Interviewer: How does a nanobody grip a mostly beta-strand surface where hydrophobic side chains lie among charged and polar ones? That is the problem posed by archaeal 30S ribosomal protein S24e.

The target sequence is MEIIERKENTLLGRVEIFFALNHANAPTPSLSKMIEMVMKLEPGSKKDLIYIKNVNTRFGMARTNGLALIYESEEDANLEPEYIKSRHEIPEESSAEVSEGGDE

The starting nanobody is QVQLQESGGGLVQPGGSLRLSCAASGFTADMSLMSWVRQAPGEGREWVSDIGLGSGLTFYADSVKGRFTIARDNVKNTLYLLMDSLKSDDTAVYYCARLDYLISDDDTTPEEHWGQGTQVTVSS

Co-folded model of the target and the binder:
């Protein structure tokens, strides 16, 4: 995972990361996998406070861009709409339980 | 509306150099990148290089590292691809592309804009 741009938004209590992924000969990584990648790049970030949005796979070339929002607290993360929060709570069961599939 | 126009393609001998230009118009989004993408005859599209418009950070495909350089002139709103040590496998149509994000509460598809392409031919 490559960081294209990183912004700290102190007004909203979050870090905003524009990222890129190369996944040659593989499908777009799962939401859980992208969250794990963000946690490795941003030490001290919490899994429950990371939201992946605006994912776009370009060119049919296995290069994907997206936006990661990393909140400082649950209070700050309440800015996210419920449908986005729900999407981040449900792990992919067919992914062979690669990551922790806890509820949010 | 963003508009992209490539220029600077042509015929060059192996080992030669070219500079591609991409004239861009439009406004800056919250987060943006510009890219070079190429398509060789009978092949799919191949990502070549990215530059983050805010960060200035550059990224290259392994096939072009050390030979190609992406650069931007913020005053002229122009993206460049400096191509050195050209090989016959570099023969392709080269496209300039731009990806724009507007950060909001909703999950939206980012805006993606493409130029018409410029032909680069490396004779062997």
């Amino acid at each position: 995972m490559e960081i294209i741009e990183r912004k700290e938004n102190t007004l909203l209590g979050r870090v905003e990361i524009f990222f890129a992924l190369n996944h040659a000969n593989a499908p777009t990584p799962s939401l859980s996998k992208m969250i794990e990648m963000v946690m490795k790049l941003e030490p001290g970030s919490k899994k429950d406070l990371i939201y992946i949005k605006n994912v776009n796979t370009r060119f049919g070339m296995a290069r994907t861009n997206g936006l990661a929002l990393i909140y400082e607290s649950e209070e700050d993360a309440n800015l996210e709409p419920e449908y986005i929060k729900s999407r981040h709570e449900i792990p992919e069961e067919s992914s062979a339980e690669v990551s922790e599939g806890g509820d949010e | 509306q963003v508009q992209l126009q490539e220029s600077g393609g042509g015929l060059v001998q192996p080992g030669g150099s070219l500079r591609l230009s991409c004239a861009a118009s439009g406004f800056t989004a919250d987060m943006s990148l510009m890219s070079w993408v190429r398509q060789a005859p009978g092949e799919g599209r191949e990502w070549v290089s990215d530059i983050g418009l805010g960060s200035g950070l550059t990224f290259y495909a392994d096939s072009v590292k050390g030979r190609f350089t992406i650069a931007r002139d913020n005053v002229k709103n122009t993206l460049y691809l400096l191509m050195d040590s050209l090989k016959s496998d570099d023969t392709a149509v080269y496209y300039c592309a731009r990806l724009d994000y507007l950060i909001s509460d909703d999950d939206t598809t980012p805006e993606e804009h493409w130029g018409q392409g410029t032909q680069v031919t490396v004779s062997s």

Designer: It has to cover nonpolar surface while finding partners for the polar groups it buries. The structures and binding changes here are all computed, and none is confirmed by measurement. Numbering runs sequentially along each chain, without an antibody scheme.

Interviewer: Does T108S, in CDR3, weaken binding?

Designer: No, predicted binding looks unaffected. Serine keeps the backbone hydrogen bond to target Asn54 but loses the side-chain one, which seems dispensable. The starting design remains the current lead.

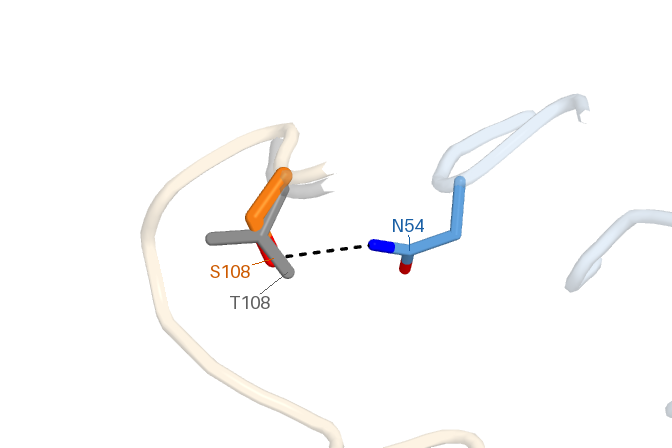
T108S beside target Asn54, with the old side chain gray, the new one orange and target residues blue. Each close-up shows one of several predicted models, with close polar atoms joined by dashes; a bond that most other predictions lack is treated as absent in the text.

Interviewer: Is G54S+L57A+D106Y expected to increase affinity?

Designer: No change is expected, so the lead stays. In CDR2, Ser54 gains a hydrogen bond to target Glu5, while position 57 remains peripheral. In CDR3, Tyr106 rests against target Tyr83, where aspartate makes a hydrogen bond. Gains and losses may cancel.

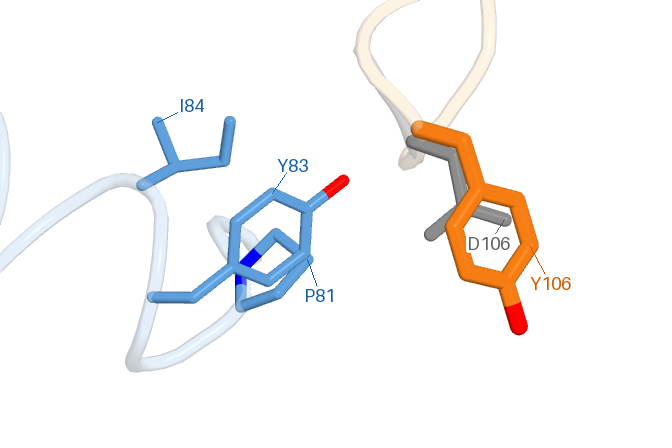
D106Y with target Pro81, Tyr83 and Ile84.

Interviewer: Would D50W strengthen the grip?

Designer: No, the predicted grip is far weaker, and the mutant has no reliable pose. Asp50 in CDR2 forms a salt bridge with target Arg63. Tryptophan removes the charge and adds bulk, and either could be responsible.

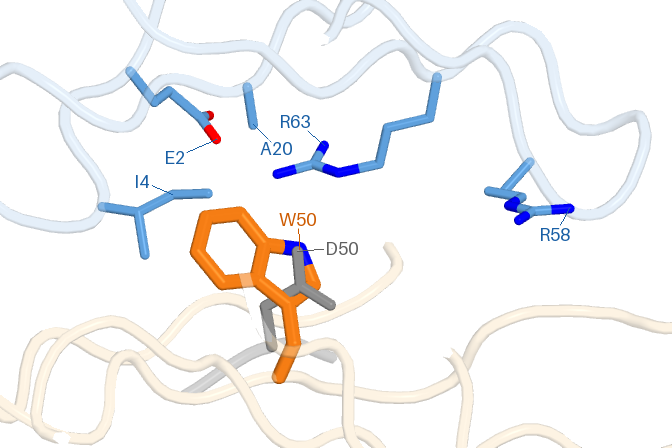
D50W with target Glu2, Ile4, Arg58 and Arg63.

Interviewer: Does M31K+D105W weaken binding?

Designer: No, modelled binding holds level. In CDR1, Lys31 keeps target Phe18 and trades contacts with Lys7 and Glu16 for a salt bridge to Glu5. Binder Trp105 adds contact with target Leu79, but binder Glu112 loses its hydrogen bond to target Asn56. Neither replacement is kept.

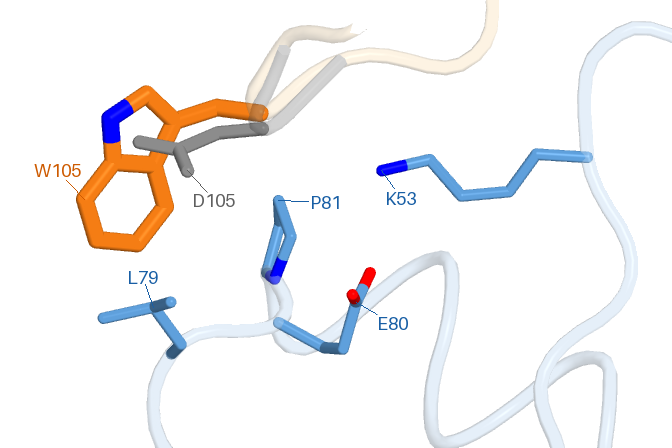
D105W with target Lys53, Leu79, Glu80 and Pro81.

Interviewer: Should L102D increase affinity?

Designer: No change is expected. This CDR3 leucine only grazes target Asn54, and aspartate finds no lasting partner. Neighbouring binder residues lose backbone bonds to target Lys53, perhaps offset by a new salt bridge from binder Asp30 to target Lys7.

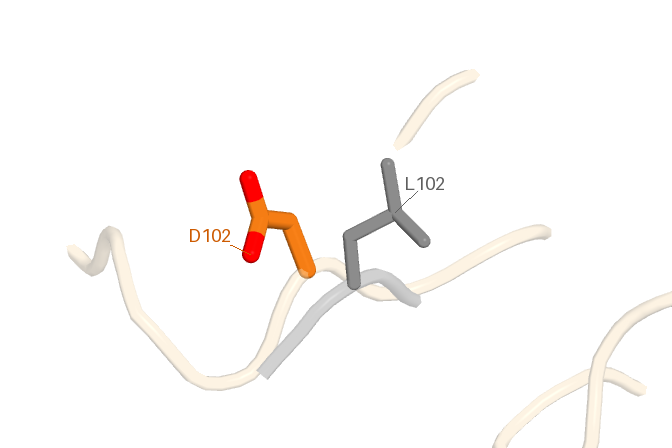
L102D, with no target residue close enough to draw.

Interviewer: Would S35Y+S104R+T108I tighten the grip?

Designer: No, predicted binding stays roughly where it is. Binder Tyr35 hydrogen-bonds to target Arg58 just as serine does. In CDR3, Arg104 loses the backbone bond to target Lys53, and Ile108 exchanges bonds to target Asn54 for hydrophobic contact with Leu67 and Leu69. The loop seems able to resettle.

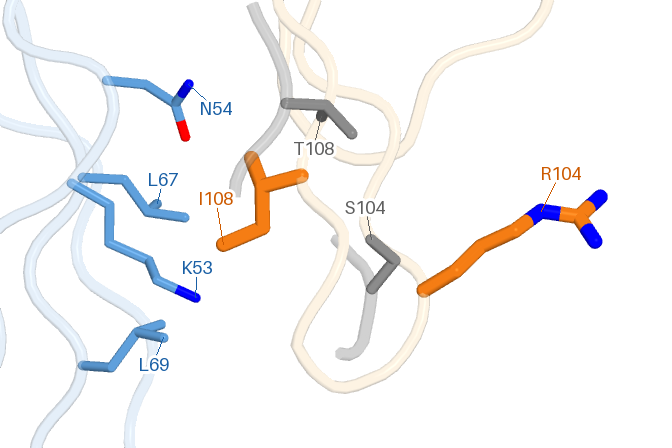
T108I and S104R with target Lys53, Asn54, Leu67 and Leu69, the old binder overlaid on the new pose.

Interviewer: Does M31F weaken binding?

Designer: No, it is predicted to strengthen it, and this mutant becomes the current lead. Methionine touches target Lys7, Glu16 and Phe18; phenylalanine keeps those and also reaches Glu5 and Leu67. Its broad ring probably covers the hydrophobic patch and the charged residues' carbon stems more fully.

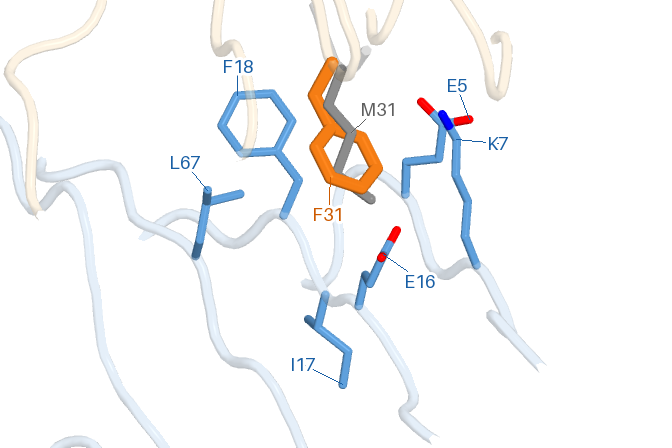
M31F with target Glu5, Lys7, Glu16, Phe18 and Leu67.

Interviewer: Is L33T+Y101N+E112W expected to increase affinity?

Designer: No, a large decrease is expected, with no trustworthy pose. In the lead, binder Leu33 and Tyr101 both lie against target Phe18, and binder Glu112 hydrogen-bonds to target Asn56. Smaller polar residues may uncover that phenylalanine, though the replacements' effects cannot be separated.

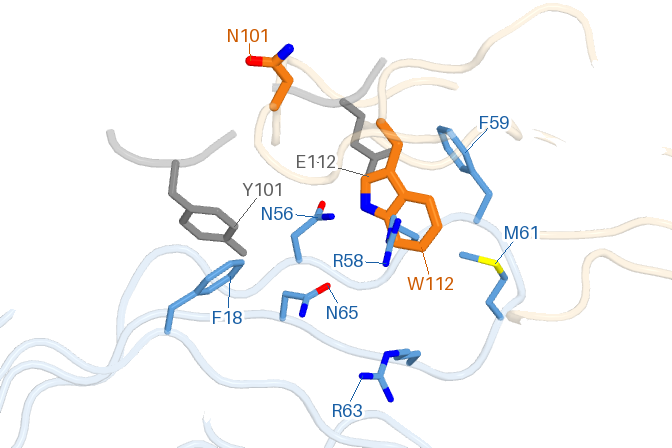
Y101N and E112W overlaid on the earlier pose, with target Phe18, Asn56, Arg58 and Asn65.

Interviewer: Would L99W+D107Y strengthen the hold?

Designer: No, it weakens the modelled hold. In CDR3, Trp99 contacts target Arg58 instead of Asn65, and Tyr107 gives up the salt bridge to target Arg87. Binder Tyr101 also loses its hydrogen bonds to the target backbone at Asn54 and Asn65, so the harm may be indirect.

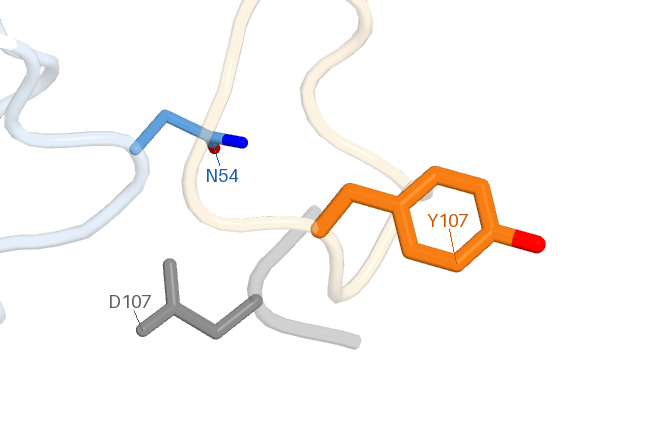
D107Y with target Asn54, the old binder overlaid on the new pose.

Interviewer: Does D30Y+D107Q+E112Q weaken binding?

Designer: No, computed binding is about the same, and the lead stands. Tyr30 in CDR1 gains packing against target Lys7 and Glu16, plus a hydrogen bond to the latter. That may compensate for the CDR3 glutamines, which lose the bonds to target Asn54, Tyr83, Arg87 and Asn56.

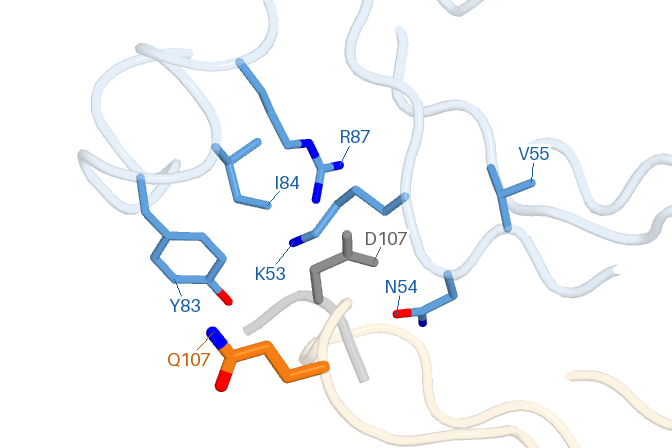
D107Q with target Lys53, Asn54, Tyr83 and Arg87.

Interviewer: Is Y101W+P110T likely to raise affinity?

Designer: No, a decrease is expected. Binder Trp101 still meets target Phe18 but lacks tyrosine's hydrogen bonds to the target backbone, while binder Thr110 trades contact with target Asn56 for a bond to Asn54. The missing tyrosine hydroxyl is a plausible cause, though it is not isolated.

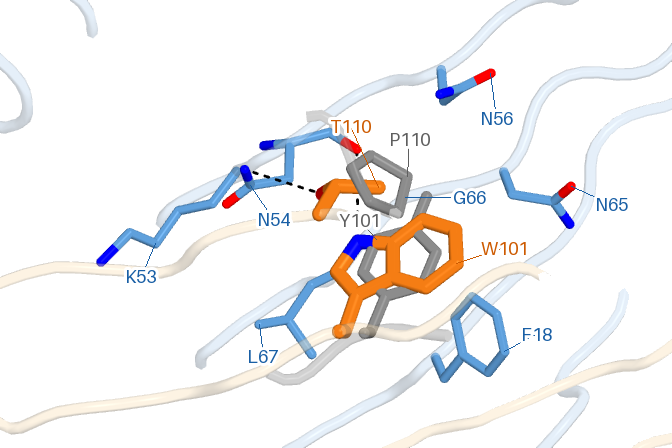
Y101W and P110T with target Phe18, Asn54, Asn56 and Asn65.

Interviewer: Would D106G improve the grip?

Designer: No, predicted binding hardly moves, and the lead is unchanged. Glycine drops this CDR3 position's hydrogen bond to target Tyr83, suggesting that the bond contributes little.

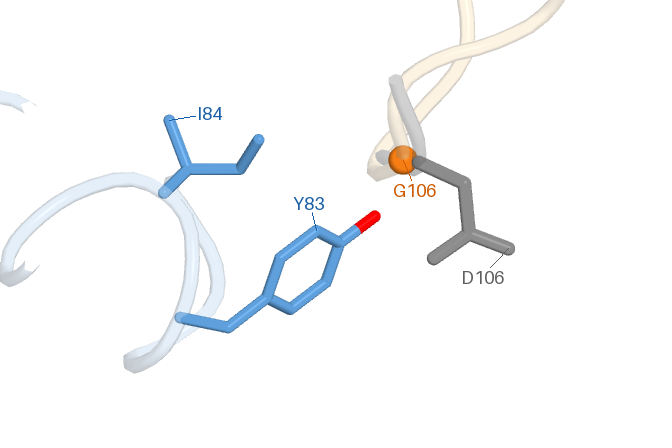
D106G with target Tyr83 and Ile84.

Interviewer: Does G54R weaken binding?

Designer: Yes, it is predicted to. The CDR2 arginine leans on target Glu5 without forming a salt bridge. Binder Ser55 loses contact with that glutamate, and binder Asp30 loses its backbone bond to target Lys7. Since serine is tolerated here in an earlier combination, bulk may be the trouble.

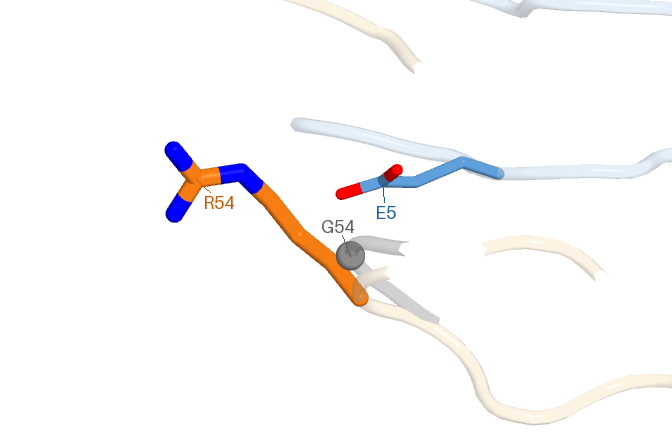
G54R with target Glu5.

Interviewer: Is D106G+D107H expected to increase affinity?

Designer: Yes, an increase is expected, and both join M31F in the current lead. Binder Gly106 makes a backbone bond to target Lys53, while binder His107 only brushes the surface, giving up the bridge to target Arg87. Binder Leu99 and Ile103 now reach target Phe18 and Leu67, respectively. As D106G alone is neutral, histidine or the pairing seems to matter, perhaps by reseating the loop.

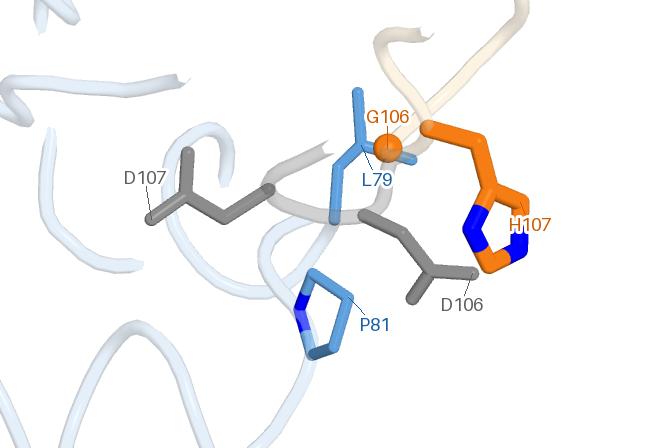
D107H and D106G with target Leu79 and Pro81, the old binder overlaid on the new pose.

Interviewer: Would L33D+G54F+Y101F strengthen the grip?

Designer: No, the predicted grip is much weaker, and no dependable pose emerges. Binder Asp33 puts charge where leucine meets target Ile4 and Phe18. Binder Phe54 adds bulk, and Phe101 lacks the hydroxyl that bonds to target Asn54. Any of these could contribute.

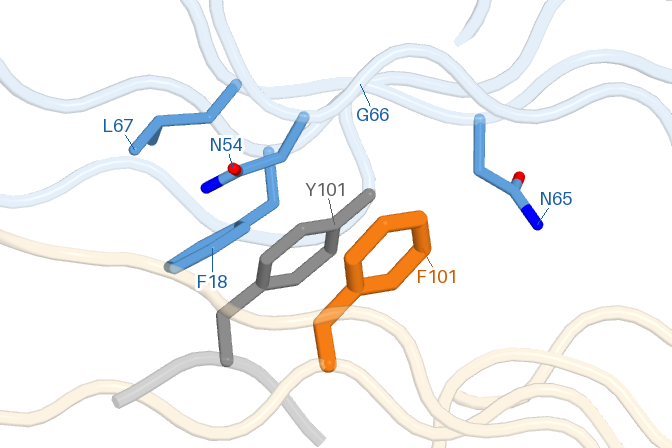
Y101F with target Phe18, Asn54, Asn65, Gly66 and Leu67.

Interviewer: Does L53V+D105G+P110E weaken binding?

Designer: No, it strengthens modelled binding, and all three are kept. Val53 in CDR2, like leucine, makes no lasting contact, and binder Gly105 retains the backbone bond to target Arg14. Binder Glu110 adds a hydrogen bond to target Asn54, as does the backbone of binder Thr108. These may outweigh the glutamate's closeness to negatively charged target Asp103, but no single replacement can be credited.

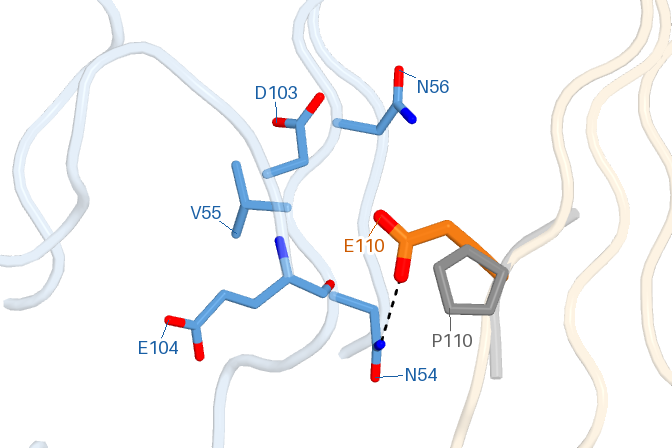
P110E with target Asn54, Asn56, Asp103 and Glu104.

Interviewer: Which design comes out best overall?

Designer: The one carrying M31F+L53V+D105G+D106G+D107H+P110E, which has a confidently modelled interface and is predicted to bind far better than the start.

Its sequence is QVQLQESGGGLVQPGGSLRLSCAASGFTADFSLMSWVRQAPGEGREWVSDIGVGSGLTFYADSVKGRFTIARDNVKNTLYLLMDSLKSDDTAVYYCARLDYLISGGHTTEEEHWGQGTQVTVSS

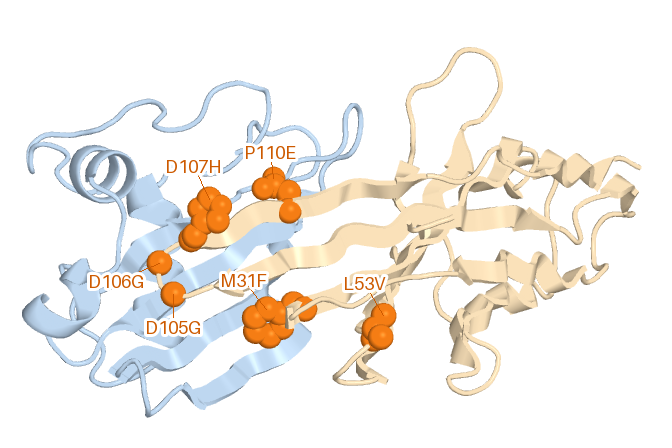
The final complex, with the target pale blue, the binder pale orange and side chains differing from the start as orange spheres.

Interviewer: So what does this target want from a binder?

Designer: The predictions favor hydrophobic cover over target Ile4, Phe18 and Leu67, supplied by binder Phe31, Leu33 and Tyr101, whose hydroxyl also reaches the target backbone. They favor a small acid at binder position 50, facing target Arg63. Positions 31 and 50 have support from single replacements, whereas 33 and 101 rest on combinations.

In CDR3, they favor glycines at 105 and 106 alongside His107, with backbone bonds to target Arg14 and Lys53, and polar partners for target Asn54. They argue against bulk at binder positions 50 and 54 and, less certainly, against polar residues at 33, tryptophan at 99 or replacing Tyr101. An added contact often brings no predicted gain, so each replacement is best judged together with what its neighbours gain or lose.